# Mutations in a minibinder against a YceI-like protein

## The covered surface

The binder covers a largely hydrophobic patch of its target, where a loop rich in nonpolar residues lies near a methionine-bearing segment and a helix with charged side chains. The target is a lipid/polyisoprenoid-binding YceI-like domain-containing protein from Campylobacterales, possibly represented here by a single domain. The 71-residue minibinder meets it mainly through helix 1, the following loop and two strands.

Target sequence: MKKLLITLLMSLPLLAGNLQLKEGFVAAHTEMLMDSTIDPLNTALQADISIQADDITSLSGKFWIEMNLFSSDNKDRDEHMHDATEVSKYPLATYTLSKVTKLRGDNEYKIEGTLNFFSQSKPFSTRSEITLEKGILTINATSMIKVSDYGLDMPCILFMCVRDEVDLFIKAVLVQ

Starting binder sequence: GLSLAEVLKLLEGLIFVIAGIDDAARERAFADIQRIVDEYPEYFEPGEPVPARYRDSNGNRVERRLYRPEQ

Here is the predicted structure of the unmutated complex.
Amino acid sequence: MKKLLITLLMSLPLLAGNLQLKEGFVAAHTEMLMDSTIDPLNTALQADISIQADDITSLSGKFWIEMNLFSSDNKDRDEHMHDATEVSKYPLATYTLSKVTKLRGDNEYKIEGTLNFFSQSKPFSTRSEITLEKGILTINATSMIKVSDYGLDMPCILFMCVRDEVDLFIKAVLVQ
Amino acid sequence: GLSLAEVLKLLEGLIFVIAGIDDAARERAFADIQRIVDEYPEYFEPGEPVPARYRDSNGNRVERRLYRPEQ
Repeated sequence: MKKLLITLLMSLPLLAGNLQLKEGFVAAHTEMLMDSTIDPLNTALQADISIQADDITSLSGKFWIEMNLFSSDNKDRDEHMHDATEVSKYPLATYTLSKVTKLRGDNEYKIEGTLNFFSQSKPFSTRSEITLEKGILTINATSMIKVSDYGLDMPCILFMCVRDEVDLFIKAVLVQ
Repeated sequence: GLSLAEVLKLLEGLIFVIAGIDDAARERAFADIQRIVDEYPEYFEPGEPVPARYRDSNGNRVERRLYRPEQ
């Protein structure tokens, strides 16, 4: 009798509306001058994201990816890409949200935060489509980074360099 | 003979090899760059360098310049 009552007092209530990531990816696109494209894909997006009272503007937390899980249709290029981005030294790219603001467009939001990529952390913001319907939160973002801003130098021969601007296409589906 | 665009595409393909950490593969790539420069004198002036920029296996920024030999 006495031992059973002590065990029940250690229960804690649920404090936060943490979301579970059901699926997500980061697709990158860059190119070279002679019509060569580089389209790595990372389907192992990870998230620690919370929401308050189904208010999209209350979203907080972080997303991250393991850099060695980016791959394309060219295995040798993937190896060179992993070497060039030094994935053993910089294994993660991490985005920490600081603010989400509703914009004028339908389901359009501004996401602000800090991107840690390669050797540096920088403020980074993007316009995103965000919906929340029946407990399913969906984020679609299109953005661009200059990898040189993070200390990553692209190699060159003559005037031909890997393009510094990398287009990003991010999707995350989270459930309550 | 290859067109200028086709020659540039061959050189572009070697960018990823010089960016890697394998010193032996990088030196083979530079030999290939030199061979291409020598084979296509219509596109490469004597005495004008063909620069390549990369990071070496120690992480140092390097610029290496290749030249077409004078006739």

All structures and effects of mutation described here come from computational prediction, not from measurement. Mutations always refer to the binder, and each candidate is made from, and compared with, the current lead, initially the starting binder.

## Helix 1 and the strand contacts

The first candidate carries p.Ile15Leu in helix 1, where isoleucine rests against target Met32, Pro155, Cys156, Ile157 and Met160. The predicted binding outlook is strongly positive, and this becomes the current lead. Leucine gives up Met160 but keeps the others and reaches target Cys161 and Val162. Binder Phe16 exchanges target Met32 for Met81, binder Ile18 meets target Pro155, and the backbone of binder Ile21 hydrogen-bonds to target Asp83. Leucine branches farther from the backbone than isoleucine, which may seat the helix better in this hydrophobic site.

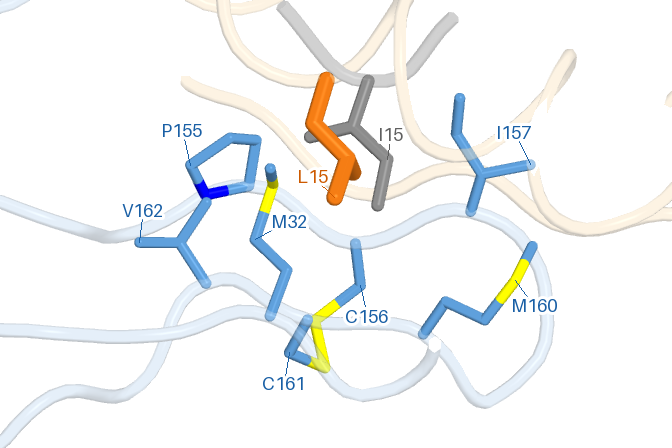
The p.Ile15Leu site, with the old side chain in gray, the new one in orange and target residues, including Met32, Ile157 and Val162, in blue. Here and below, any dashes link polar atoms that lie close in one sampled model; the text goes by what most predictions agree on, which may be fewer bonds.

Two helix 1 mutations, p.Lys9Thr and p.Leu11Lys, come together. Lys9 grazes target Met34 and Ser36, while Leu11 lies against target Ile157 and Met160. With both, the binder is predicted to bind far less tightly, and the pair is dropped. No reliable complex emerges. A charge beside nonpolar residues is a plausible cause, but the two effects cannot be separated.

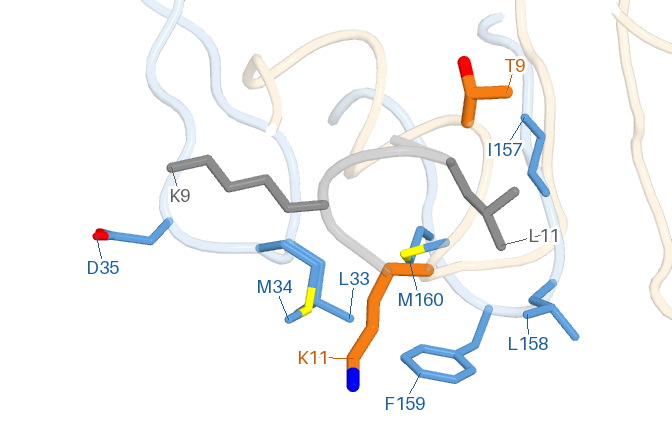
The p.Leu11Lys and p.Lys9Thr variant laid onto the earlier design's pose, near target Met34, Ile157 and Met160.

The next candidate combines p.Pro49Ile, at a loop residue that skims target Leu158, with p.Arg61Ile, at a strand 2 residue salt-bridged to target Asp153. Computed affinity falls sharply, and the lead stands. The binder's placement becomes uncertain. Isoleucine cannot form the salt bridge, and losing proline may loosen the loop; either could be responsible.

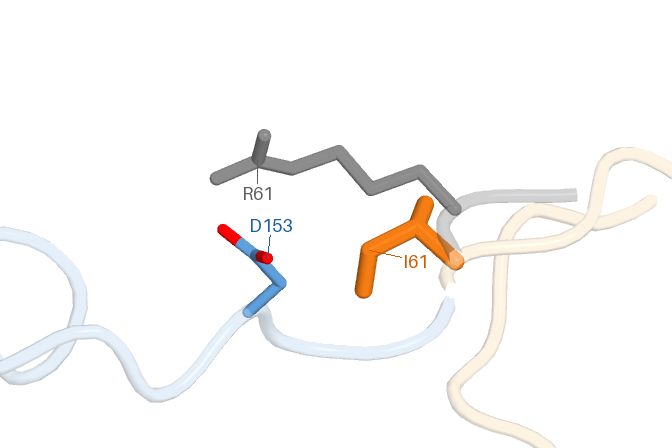
The p.Arg61Ile site with target Asp153.

In helix 1, p.Glu12Tyr replaces a glutamate that lies against target Met32 and Met34 and hydrogen-bonds to Ser36 and the backbone of Leu33 and Met34. The model marks this as probably a much worse binder, and it is set aside. No dependable binding mode is found. A bulky ring is unlikely to reproduce the way a carboxylate accepts several hydrogen bonds at once.

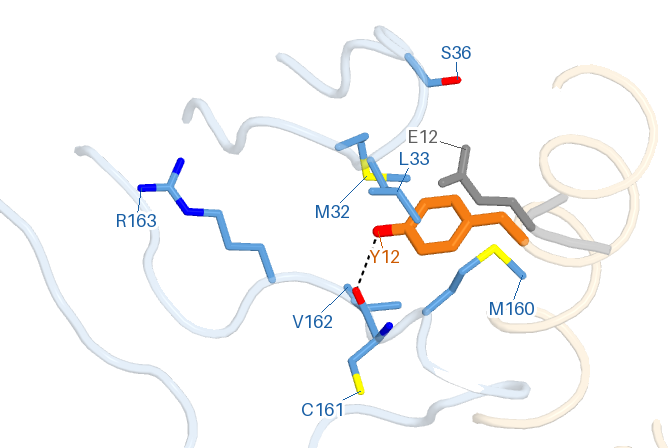
The p.Glu12Tyr site with target residues including Met32, Leu33 and Ser36.

The mutation p.Leu11Trp alters the leucine resting on target Ile157 and Met160. In this binder, it greatly reduces predicted binding, so Leu11 stays. The model cannot place the binder with confidence. Tryptophan is hydrophobic but probably too large here, and together with the lysine candidate it suggests a need for a moderate, nonpolar side chain.

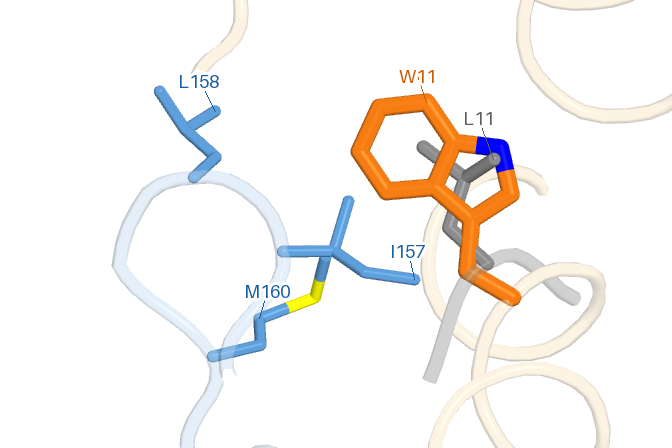
The p.Leu11Trp site with target Ile157, Leu158 and Met160.

## The flanks of helix 1

Near the end of the helix, p.Val17Ala shortens a side chain that contacts target His80. The predicted consequence for complex formation is a gain, and this candidate becomes the current lead. Alanine still touches His80, while binder Leu15 adds target Met160 and binder Phe16 adds target Met154. Alanine's smaller size and greater helix propensity may let its neighbours settle more closely.

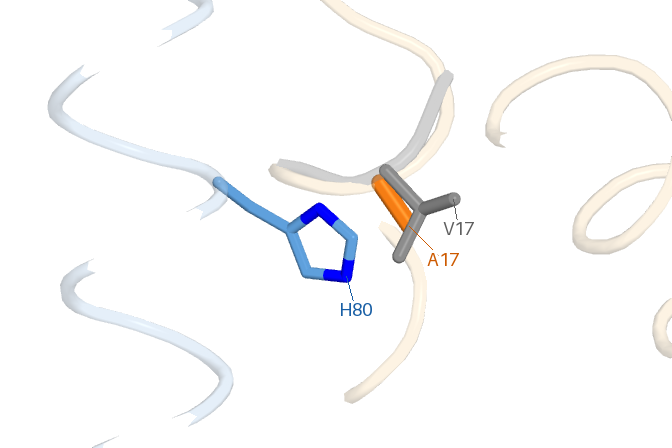
The p.Val17Ala site with target His80.

Near the start of the helix, p.Ala5Glu replaces a residue in marginal contact with target Met34. The modelled outlook for binding is neutral, and the mutation is not kept. Glutamate lies more fully against Met34, but this peripheral contact apparently adds little.

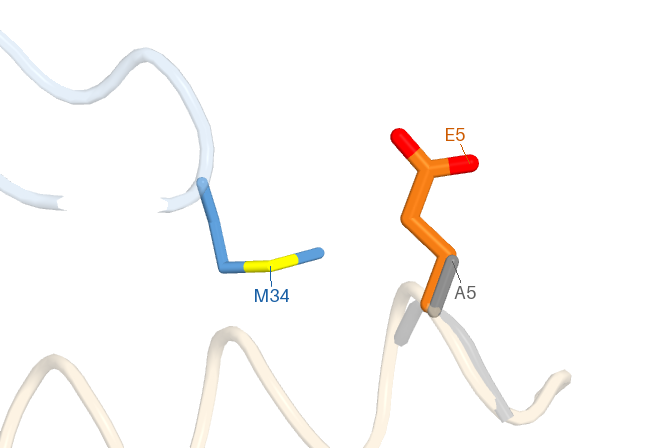
The p.Ala5Glu site with target Met34.

The mutation p.Gly13Glu adds a side chain where the binder has no consistent target contact. With it, the binder is expected to bind about as tightly, and the lead is unchanged. Glutamate forms a salt bridge with target Arg77. An exposed ion pair may only just repay the cost of shedding water and fixing flexible side chains.

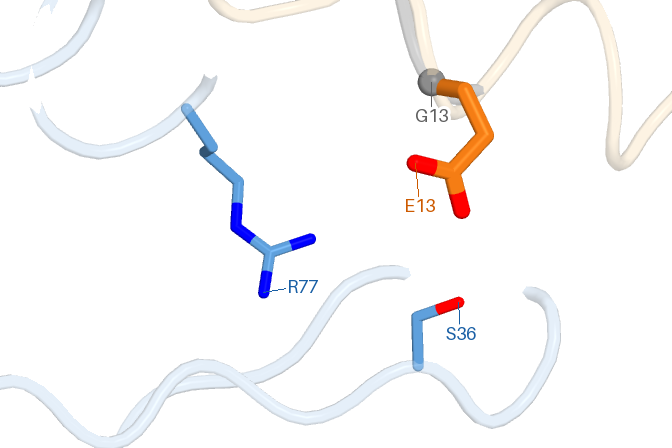
The p.Gly13Glu site with target Ser36 and Arg77.

## Strand 1 and the middle of helix 1

In strand 1, p.Arg55Tyr replaces an arginine salt-bridged to target Asp153. Once it is introduced, predicted affinity drops steeply, so arginine is retained. The complex is no longer reliably modelled. Tyrosine has no positive charge to offer the aspartate, which suggests that this ion pair helps hold the strand in place.

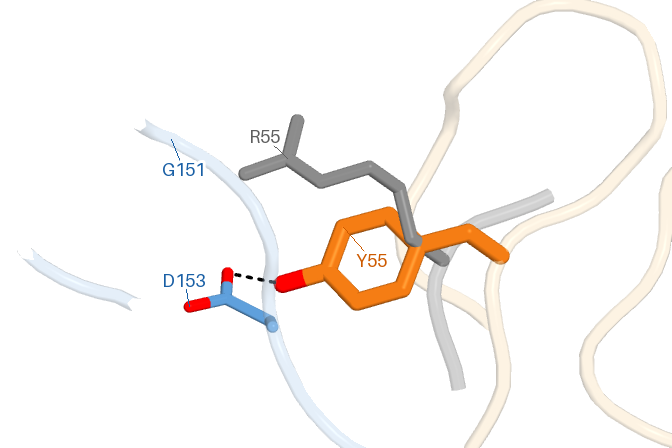
The p.Arg55Tyr site with target Gly151 and Asp153.

Back in helix 1, p.Leu14Tyr changes a residue that only brushes target Ile157. The prediction labels this a much poorer binder, and it is discarded. Tyrosine finds no stable target contact. Binder Leu11, Phe16 and Ile33 also lose target Met160, Met154 and Ile157, respectively. The ring may disturb the packing of the binder's helices against the target loop.

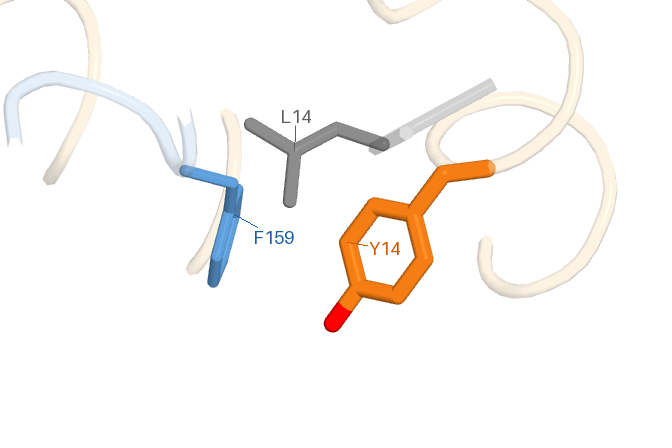
The p.Leu14Tyr site near target Phe159, with the old binder laid onto the new pose.

The strand 1 mutation p.Tyr54Met replaces a ring lying just within reach of target Pro155. It reduces computed binding and is not carried forward. Methionine touches Pro155 just as lightly, but binder Arg55 trades its salt bridge with target Asp153 for one with Glu86, still resting on Asp153 and now hydrogen-bonding to the Ala84 backbone. Binder Phe16 loses target Met154. The tyrosine may help orient its neighbour, whose new partners apparently do not compensate.

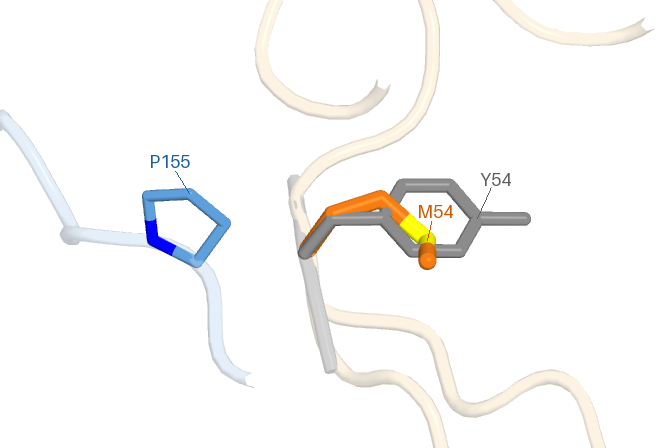
The p.Tyr54Met site with target Pro155.

With p.Glu12Leu, a nonpolar residue replaces the glutamate that contacts target Met32 and Met34 and hydrogen-bonds to Ser36 and the nearby backbone. The modelled consequence for complex formation is a large loss, and Glu12 stays. Leucine contacts target Met34 and Met160 but makes no hydrogen bonds, while binder Leu15 loses target Met160 and Phe16 loses Met154. As with tyrosine, hydrophobic bulk seems unable to replace the carboxylate.

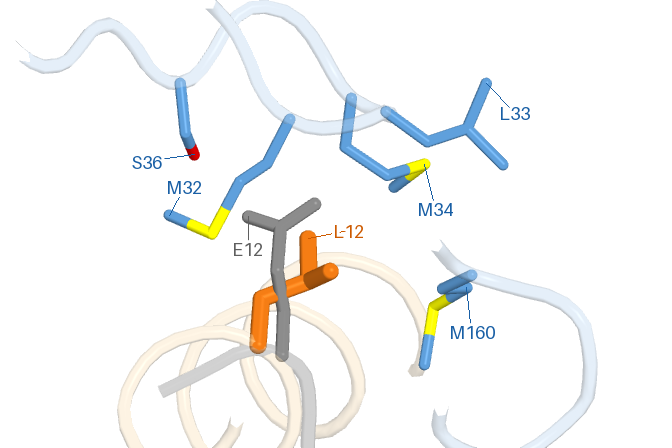
The p.Glu12Leu site with target Met32, Leu33, Met34, Ser36 and Met160.

Another candidate joins p.Ala5Glu, at the fringe of target Met34, with p.Arg55Tyr, at the salt bridge to target Asp153. Its predicted binding outlook is strongly negative, and the lead remains. No trustworthy arrangement is obtained. Since p.Ala5Glu alone is neutral and p.Arg55Tyr alone is similarly damaging, the lost arginine is the likely cause.

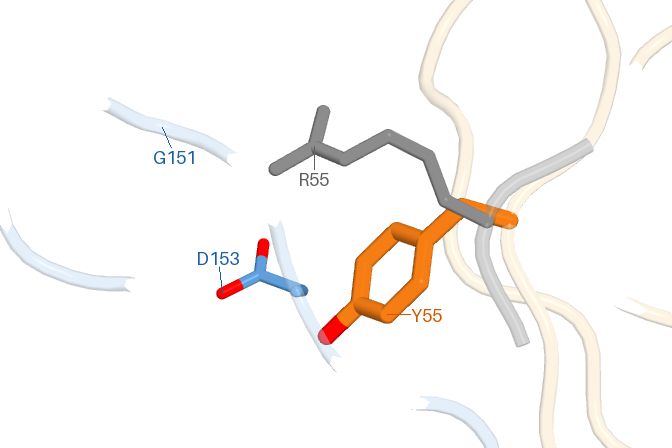
The p.Arg55Tyr site in the double mutant, with target Gly151 and Asp153.

## The loop after helix 1 and the hydrophobic contacts

The loop mutation p.Asp22Ser changes a residue whose backbone hydrogen-bonds to target Asp83. With serine, the binder appears in the model to bind less tightly, and aspartate is kept. The hydrogen bond persists, so the contacts do not explain the decline. Aspartate may help shape the binder's own loop.

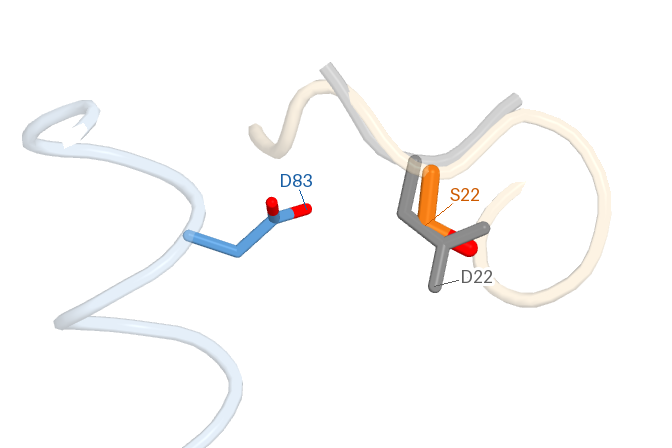
The p.Asp22Ser site with target Asp83.

In strand 1, p.Val50Tyr enlarges a side chain that sits against target Leu158. Predicted affinity falls markedly, and the mutation is dropped. Tyrosine still meets Leu158 and binder Ala52 gains target Ile157, but binder Pro51 no longer packs against Leu158 and Phe16 loses target Met154. The larger ring may shift the strand where it pairs with the target loop.

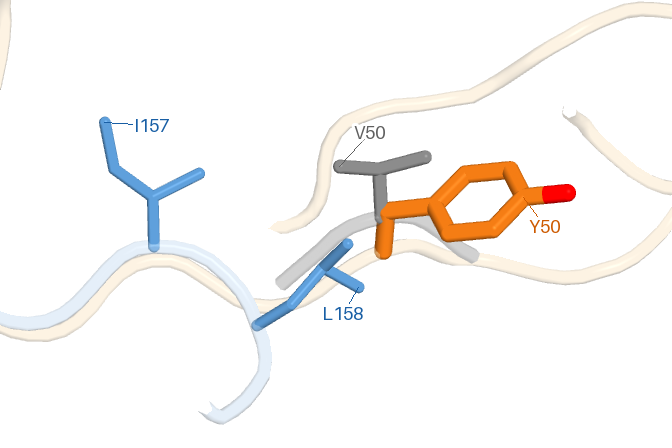
The p.Val50Tyr site with target Ile157 and Leu158.

The mutations p.Leu14Met and p.Ile21Val are made together. Leu14 lightly touches target Ile157, while Ile21 rests on target Glu86 and hydrogen-bonds to Asp83 through its backbone. The model marks this as probably a better binder, and it becomes the current lead. Both new residues keep the old contacts, which leaves the gain unexplained and creditable to neither alone. Binder Leu11 loses target Met160 and Phe16 loses Met154, so these contacts, also lost with p.Leu14Tyr, appear dispensable.

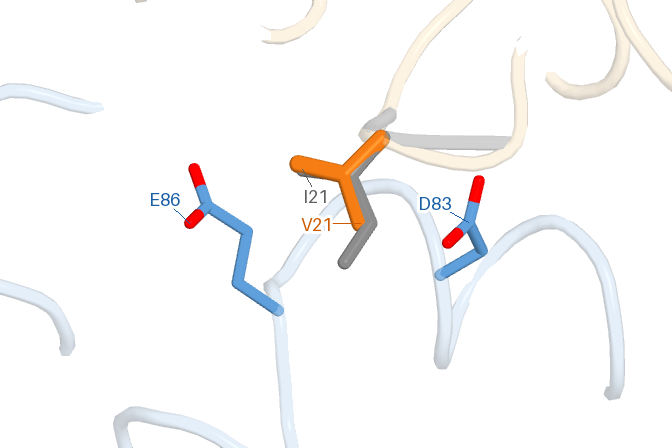
The p.Ile21Val site with target Asp83 and Glu86.

In helix 1, p.Leu8Trp is paired with p.Leu15Val. Leu8 contacts target Met34 and Met160, and Leu15 nestles among target Met32, Pro155 to Ile157, and Met160 to Val162. Together they reduce predicted binding, and neither is kept. Tryptophan adds target Phe159 and binder Leu11 regains target Met160, but valine falls short of Met160 and Cys161. An underfilled site would agree with leucine's advantage over isoleucine, also branched close to the backbone, although tryptophan may contribute.

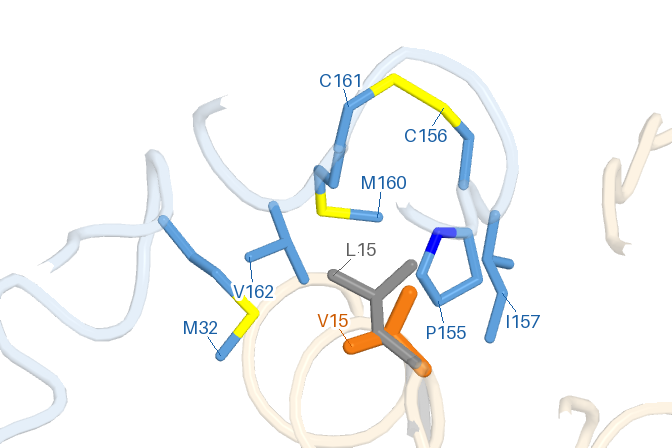
The p.Leu15Val site with target residues including Met32, Met160, Cys161 and Val162.

## The interface as a whole

The best design carries p.Leu14Met, p.Ile15Leu, p.Val17Ala and p.Ile21Val. It has a confidently modelled interface and is predicted to bind far better than the starting binder.

Final binder sequence: GLSLAEVLKLLEGMLFAIAGVDDAARERAFADIQRIVDEYPEYFEPGEPVPARYRDSNGNRVERRLYRPEQ

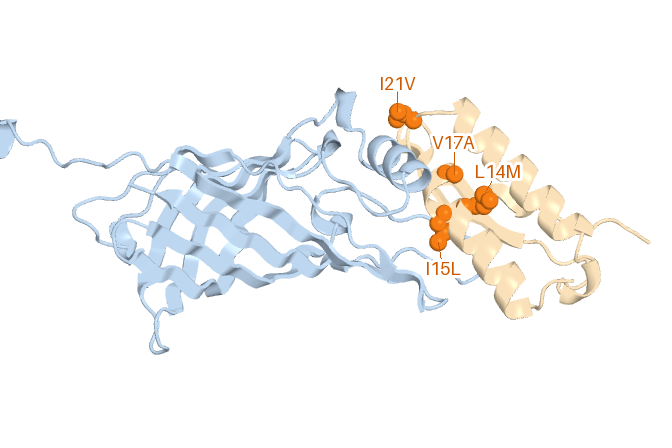
The whole final complex, with the target in pale blue, the binder in pale orange and side chains that differ from the start as orange spheres.

The predictions favor a hydrophobic helix face centred on binder Leu15, which fills the site between target Met32 and the Pro155 to Val162 loop. Binder Leu8, Ile18 and Ile33 extend this packing, and Phe16 covers target Ile38, Arg77, His80, Met81 and Val162, although none of these binder positions is tested alone. Position 17 does better with alanine than valine, and Met14 with Val21 is favored as a pair.

The favored polar anchors are binder Glu12, whose carboxylate meets the target's Leu33 and Met34 backbone and Ser36, and positively charged Arg55, which pairs with target Asp153 alongside Arg61. Binder Pro51 and Arg53 form backbone hydrogen bonds with target Leu158 and Cys156, and the backbone of Val21 and Asp22 engages target Asp83. Tyr54 and Asp22 are worth keeping, perhaps for structural support.

The predictions argue against large aromatic residues at binder positions 11, 12, 14, 50 and 55, against trading the polar anchors for hydrophobic contact, and, less certainly, against charge at position 11 or a shorter side chain at 15. Glutamate at position 5 or 13 adds contact without predicted benefit.